Q: What is the target, and where is the site?

A: It is MLP-like protein 43 from Arabidopsis thaliana. The site spans helices and nearby loops and strands, and is rich in histidine, lysine and acidic residues. All structures and binding effects here are computed, not measured.

Q: The target sequence is: AEASSLVGKLETEVEIKASAKKFHHMFTERPHHVSKATPDKIHGCELHEGDWGKVGSIVIWKYVHDGKLTVGKNKIEAVDPEKNLITFKVLEGDLMNEYKSFAFTLQVTPKQGESGSIAHWHLEYEKISEEVAHPETLLQFCVEISKEIDEHLLAEE

The starting binder, a nanobody, is: QLQLVESGGGLVQAGGSMRLSCAASRNVDFYYGGWHRQAPGKQRELVAKILNDRTSYADSVKGRFTISRDNTKNTVYLQMNSLKVEDTAVYYCAAILDRDVAFYWGQGTQVTVSS

Predicted complex (target, then binder):
């Protein structure tokens, strides 16, 4: 089998009420506060190396996915404040049991002609074998945390 | 060092009731309280949570379980009514305390429902 048959990408969009900059800022500047927004899903984010929101920094995410306690050591691979974009590349952790590579990208754009924003998630990955499912439930996880983070940000005002 | 201490588990007949308690070892308010359970060979699942005074329940327990919080006692409760054999599991308390971002787990308490 070719490596390309194991390589995949999933995308989704989530409508949110918070501004694009504020939503992006949660992941770049204060990801350690995400647990207060969605505590049953994301238990925390710890800075392992570098600084929050700085490319090359390494963070540890602790979360619950598909009923399993999941830990990921991720590199901040890209940050673009003008595009409200951030990419986390998984270096180590539970996802590496099923995937040879995995990256999460969030980009947030303002809605045209109205308040609020659209959170664009895309997952890029390579499965370790054809038996591994595409990460659709993890994409749904991104949708769910986005809605809860949005509610949290609105309540902070 | 903060600890969460669960109590109230044990053996109960189906159709019975039981109340679990989760007390913080320090005098602090709960921001978030949650109860998770794990049956043998199964994944751990969230069964109830309380966040900003709003409660939420898994479908499998809705109408039978009630989560509550008493910050004067630094305690989160899970009232479990109309218990079924499939409610048998280790129940874990989870919390985030006020003015803190750290997530804490309890050690777990066994609930066994016999027919």
């Amino acid at each position: 089998a070719e490596a390309s048959s194991l390589v995949g990408k999933l995308e989704t969009e989530v409508e949110i009420k918070a501004s694009a900059k504020k939503f992006h800022h949660m992941f770049t500047e204060r990801p350690h506060h995400v647990s207060k927004a969605t505590p049953d899903k994301i238990h925390g984010c710890e800075l392992h190396e570098g600084d929050w929101g700085k490319v090359g920094s390494i963070v540890i995410w602790k979360y619950v996915h598909d009923g399993k306690l999941t830990v990921g050591k991720n590199k901040i691979e890209a940050v673009d404040p003008e595009k409200n974009l951030i990419t986390f590349k998984v270096l180590e952790g539970d996802l590496m049991n099923e995937y040879k590579s995995f990256a999460f990208t969030l980009q947030v754009t303002p809605k045209q002609g109205e308040s609020g924003s659209i959170a664009h998630w895309h997952l890029e990955y390579e499965k370790i074998s054809e038996e591994v499912a595409h990460p659709e439930t993890l994409l749904q996880f991104c949708v769910e945390i986005s809605k809860e983070i949005d509610e949290h940000l609105l309540a902070e005002e | 060092q903060l600890q969460l201490v669960e109590s109230g588990g044990g053996l109960v007949q189906a159709g019975g009731s039981m109340r679990l308690s989760c007390a913080a070892s320090r005098n602090v308010d709960f921001y978030y309280g949650g109860w998770h359970r794990q049956a043998p060979g199964k994944q751990r699942e969230l069964v109830a949570k309380i966040l900003n005074d709003r409660t939420s329940y898994a479908d499998s327990v809705k109408g039978r379980f009630t989560i509550s919080r008493d910050n004067t006692k630094n305690t989160v409760y899970l009232q479990m009514n109309s218990l079924k054999v499939e409610d048998t599991a280790v129940y874990y308390c989870a919390a985030i305390l006020d003015r803190d971002v750290a997530f804490y787990w309890g050690q777990g308490t066994q609930v066994t429902v016999s027919s």

Numbering runs sequentially along each chain, without an antibody scheme. What does Phe103Gln do in the binder's CDR3 loop?

A: It is predicted to weaken binding. An aromatic ring gives way to a polar amide, but neither version has a reliable placement on the target, so contacts cannot explain the loss. The starting design remains the template, the best so far, on which changes are made.

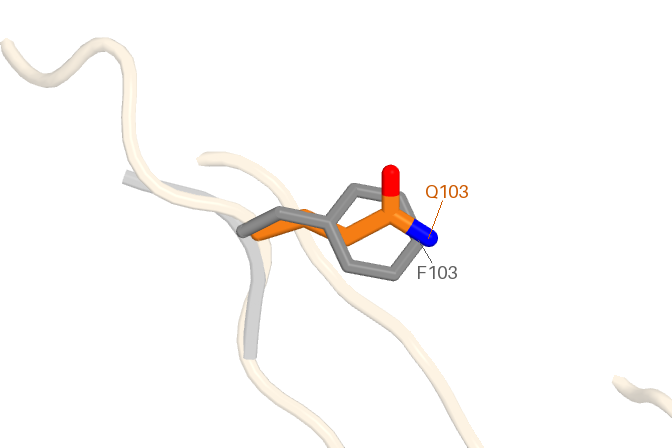
Phe103Gln, with the old side chain gray and the new one orange; target residues, blue when shown, are too distant to appear. In every panel, a dashed line is a polar contact in that particular model; the text goes by what most predictions agree on, which may be fewer bonds.

Q: What about Ile96Val with Phe103Tyr, both in CDR3?

A: Computed binding goes down. One side chain loses a methyl group and the other gains a hydroxyl. The placement stays uncertain, and neither change can be blamed individually.

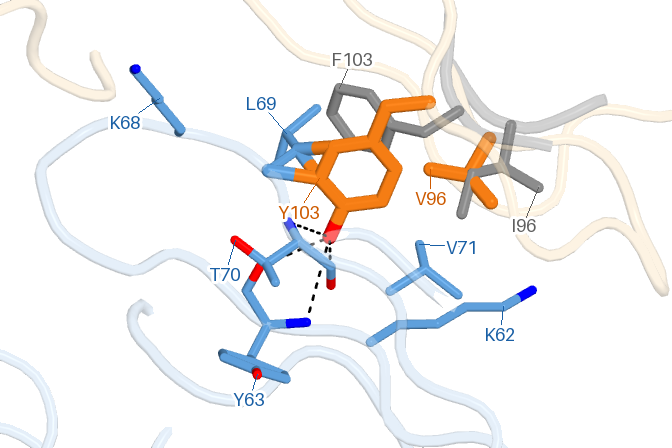
Ile96Val and Phe103Tyr, with the old binder overlaid on the new pose and target residues including Lys62, Tyr63 and Leu69.

Q: And Asp98Pro, in the same loop?

A: That is a predicted loss too. Proline removes a negative charge and restricts the backbone, but without a dependable pose the cause is unclear.

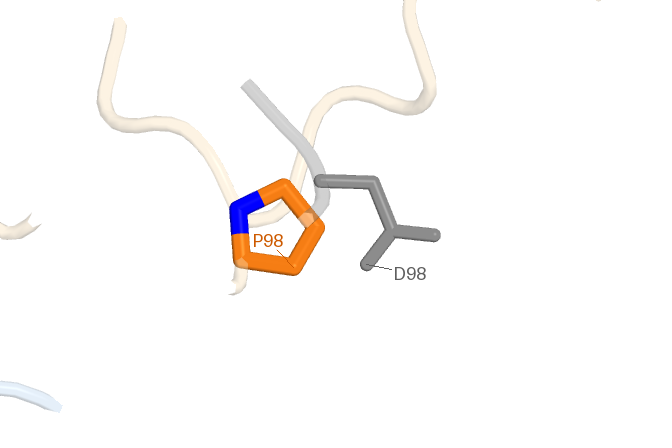
Asp98Pro, with the old binder overlaid on the new pose and no target residue near enough to draw.

Q: What happens with Asn52Arg in CDR2?

A: This design is predicted to bind more tightly and becomes the template. The binder now has a credible pose, in which Arg52 hydrogen-bonds to target His152. Arginine's greater length plausibly lets it reach that helix.

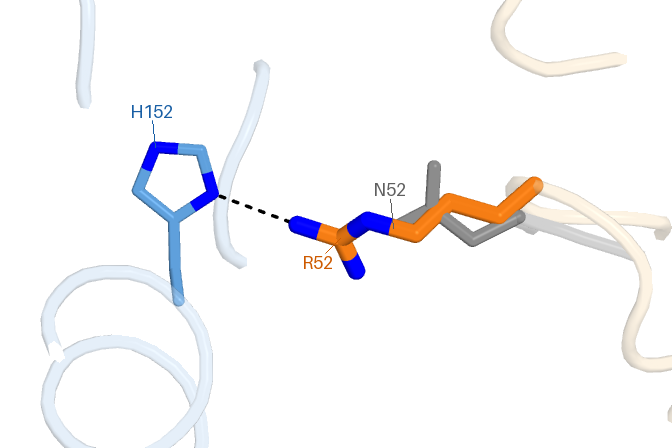
Asn52Arg beside target His152.

Q: How does Asp100Glu with Phe103Thr fare in CDR3?

A: Computed binding is about level, so the template stays. The binder sits differently, however. The backbone hydrogen bond from its position 100 moves from target Lys36 to Lys62. Phe103 rests against target His43 in the template, whereas Thr103 finds no lasting partner.

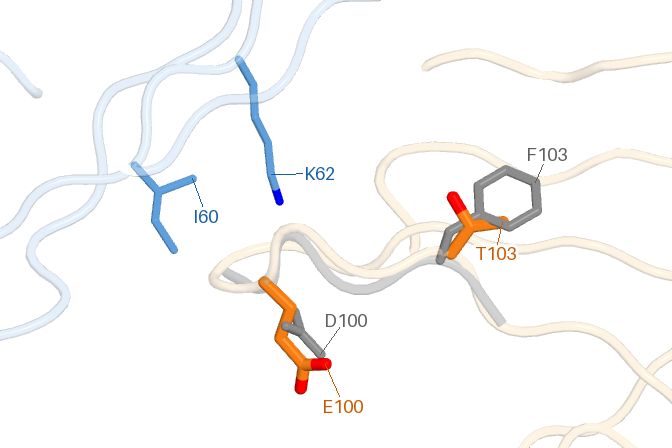
Asp100Glu and Phe103Thr, with the old binder overlaid on the new pose near target Ile60 and Lys62.

Q: What does Ile96Asp do?

A: It is predicted to impair binding severely. The template's Ile96 packs against target Ser35 and Lys36, and with aspartate no reliable pose remains. An acid near lysine may look attractive, but this spot probably needs nonpolar packing.

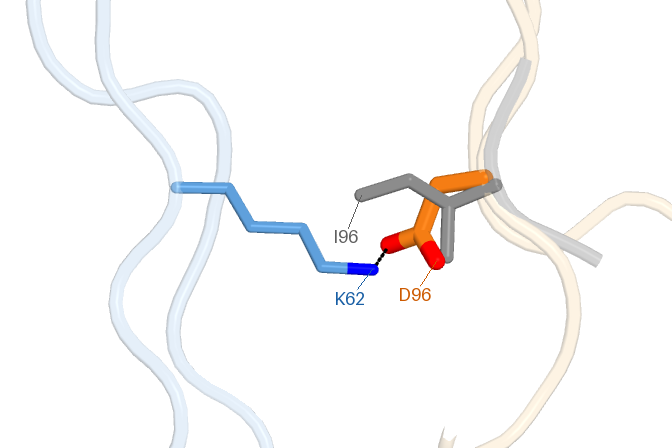
Ile96Asp, with the old binder overlaid on the new pose near target Lys62.

Q: And Tyr31Lys in CDR1 with Val101Glu in CDR3?

A: Computed binding goes down sharply. In the template, Tyr31 lies against target Lys36 and hydrogen-bonds to its backbone. Val101 packs against target His33 and Lys36, with a backbone hydrogen bond to Ser35. The new design cannot be placed with confidence. Charged side chains may suit these packing roles poorly, though the two effects cannot be separated.

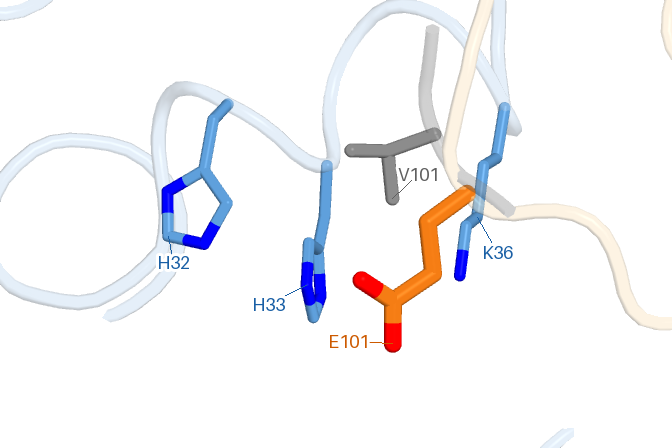
Val101Glu with target His32, His33 and Lys36.

Q: What about Phe103Thr by itself?

A: It gives a large predicted loss. The ring that meets target His43 is gone and the pose becomes uncertain, which suggests threonine is too small to replace it. The earlier level result with Thr103 involves Glu100 and another pose, so it does not show that the ring is dispensable here.

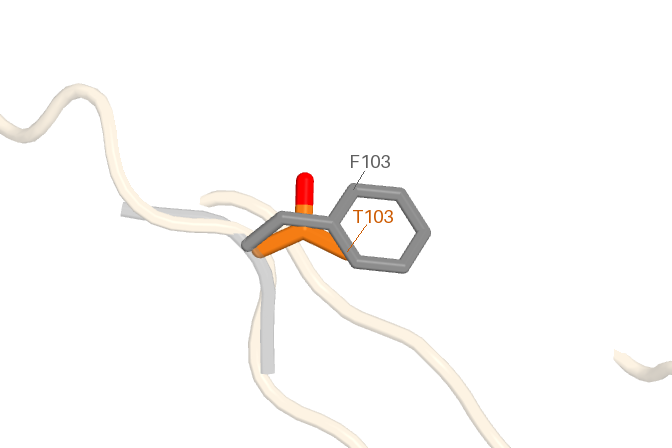
Phe103Thr, with the old binder overlaid on the new pose and no target residue in drawing range.

Q: How about Tyr31Glu with the CDR3 change Leu97Asp?

A: The design is predicted to bind far more weakly, and has no settled placement. It gives up Tyr31's ring and hydroxyl beside target Lys36, while Leu97 only grazes that lysine. Losing the ring is a plausible cause, but neither change appears alone.

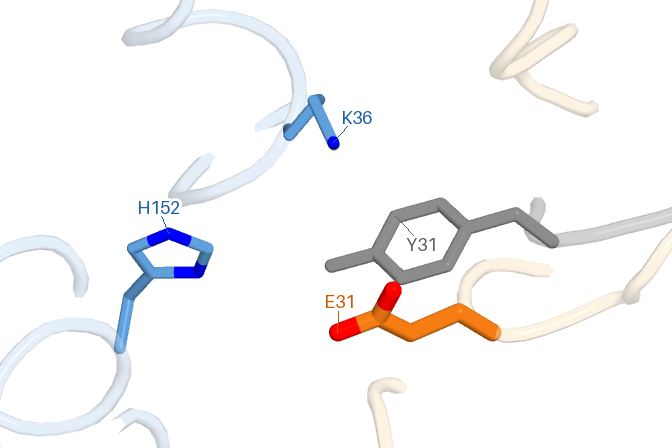
Tyr31Glu with target Lys36 and His152.

Q: What comes of Tyr31Trp with Asp100Glu?

A: The pair is predicted to improve binding, and both join Arg52 in the template. Trp31 keeps the packing and the hydrogen bond to target Lys36's backbone, and also reaches target His152. Glu100 retains its own backbone hydrogen bond to Lys36, and binder Val101 gains contact with target His32. The larger ring may help by bridging two helices, although the gain belongs to the pair.

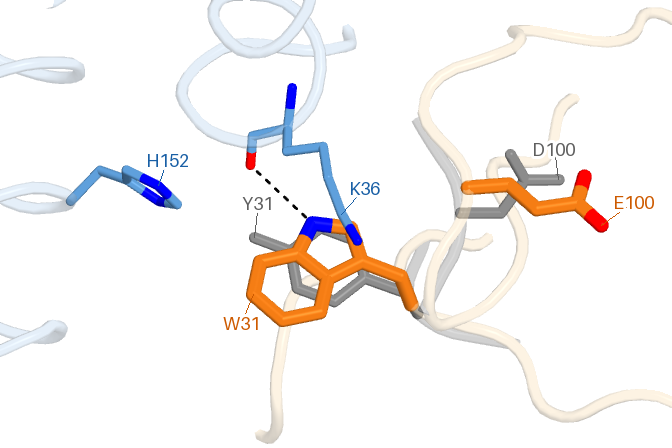
Tyr31Trp and Asp100Glu with target Lys36 and His152.

Q: What does Leu97Val do?

A: It is predicted to weaken binding, so the template stands. Either side chain only brushes target Lys36. Elsewhere, binder Val101 loses target His32, while binder Tyr32 gains packing against target Asp40 and binder Arg44 forms a hydrogen bond with target Gly67, backbone to backbone. These mixed shifts do not clearly explain the loss.

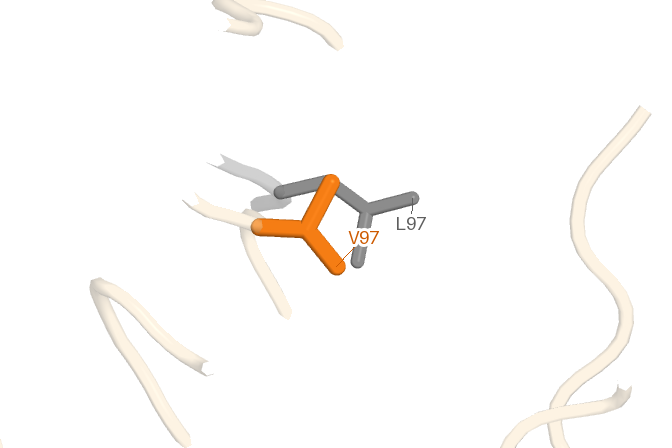
Leu97Val, with no target residue close enough to show.

Q: And Arg99Asp with Phe103His, both in CDR3?

A: Computed binding goes down, and the pose changes. Binder position 99 trades a glancing contact with target Lys36 for equally faint ones with His48, Ile60 and Lys62. Phe103 packs against target Pro39 and His43, whereas His103 touches and hydrogen-bonds to target Asp94. The more polar ring may suit the original patch less well, but Asp99 could also contribute.

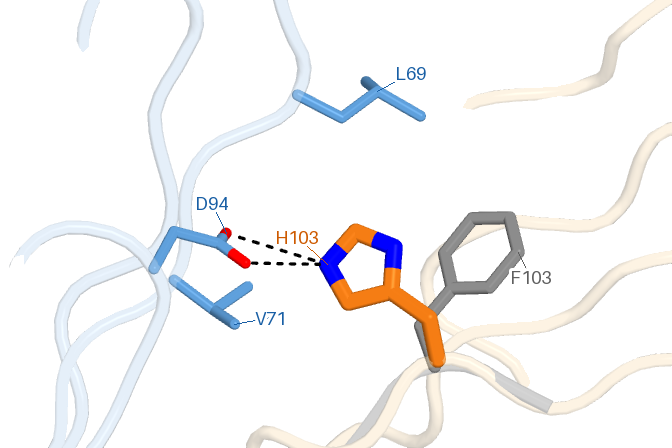
Phe103His, with the old binder overlaid on the new pose near target Leu69, Val71 and Asp94.

Q: What about Ser56Asn in CDR2 together with Leu97Val?

A: Predicted binding is essentially unchanged, and the template is kept. Binder position 56 has no persistent target contact either way, and position 97 still just skims target Lys36. Binder Arg54 gains packing against target Glu151, with no net benefit.

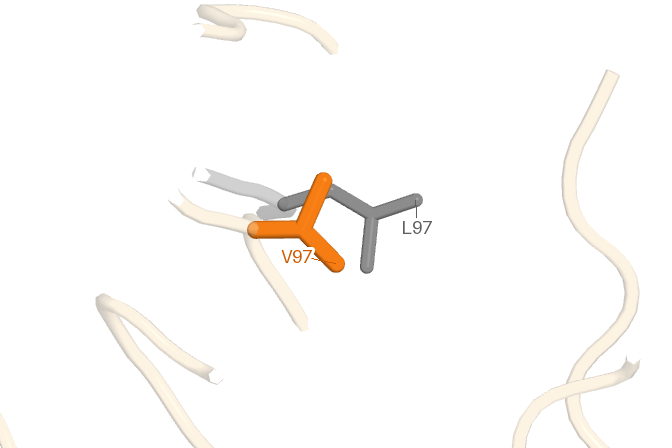
Leu97Val in the paired design, with no target residue near enough to draw.

Q: How does Leu97Val with Arg99Glu fare?

A: It is a predicted gain, and both changes enter the template. Val97 keeps the faint contact with target Lys36, while Glu99 loses the one arginine makes, so contacts do not explain the result. Since Leu97Val alone is unfavorable, Arg99Glu appears responsible in this background. It may ease repulsion near Lys36, though the design containing Asp99 shows that an acid here is no guarantee.

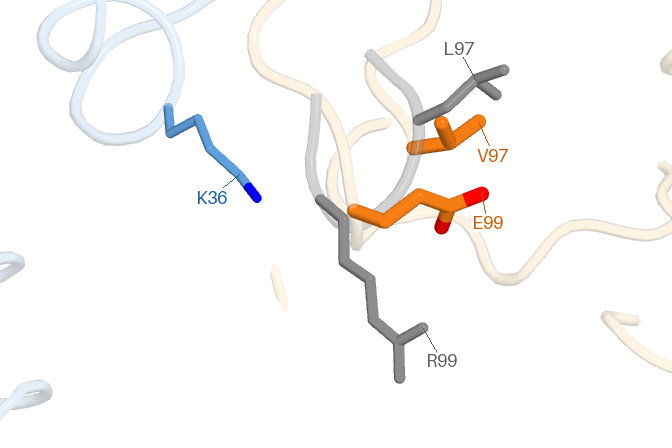
Leu97Val and Arg99Glu with target Lys36.

Q: Which design is best overall?

A: The one carrying Tyr31Trp, Asn52Arg, Leu97Val, Arg99Glu and Asp100Glu. It is predicted to bind far more tightly than the start, with moderate confidence in its modelled interface.

Its sequence is: QLQLVESGGGLVQAGGSMRLSCAASRNVDFWYGGWHRQAPGKQRELVAKILRDRTSYADSVKGRFTISRDNTKNTVYLQMNSLKVEDTAVYYCAAIVDEEVAFYWGQGTQVTVSS

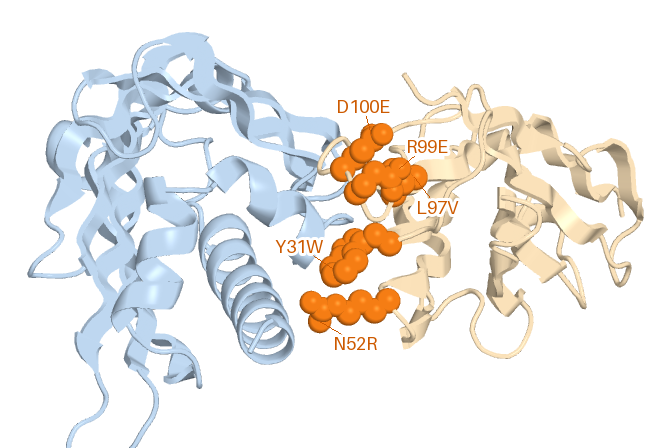
The whole complex, with the target pale blue, the binder pale orange and side chains that differ from the start as orange spheres.

Q: What does this target want from a binder?

A: The predictions favor aromatic and nonpolar packing around target Lys36, supplied by a large ring at binder position 31, Ile96 and Val101. They also favor Phe103 against target Pro39 and His43. Polar contacts complete the modelled interface: binder Arg52 hydrogen-bonds to target His152, while binder Lys49 and Arg54, neither of them varied, form salt bridges with target Asp40 and Glu151 respectively.

They disfavor aspartate at binder position 96, replacing Phe103 and, on the evidence of paired changes, charges at 31 and 101. Glutamate fits at 99 and 100, where the binder makes no steady contact or bonds through its backbone.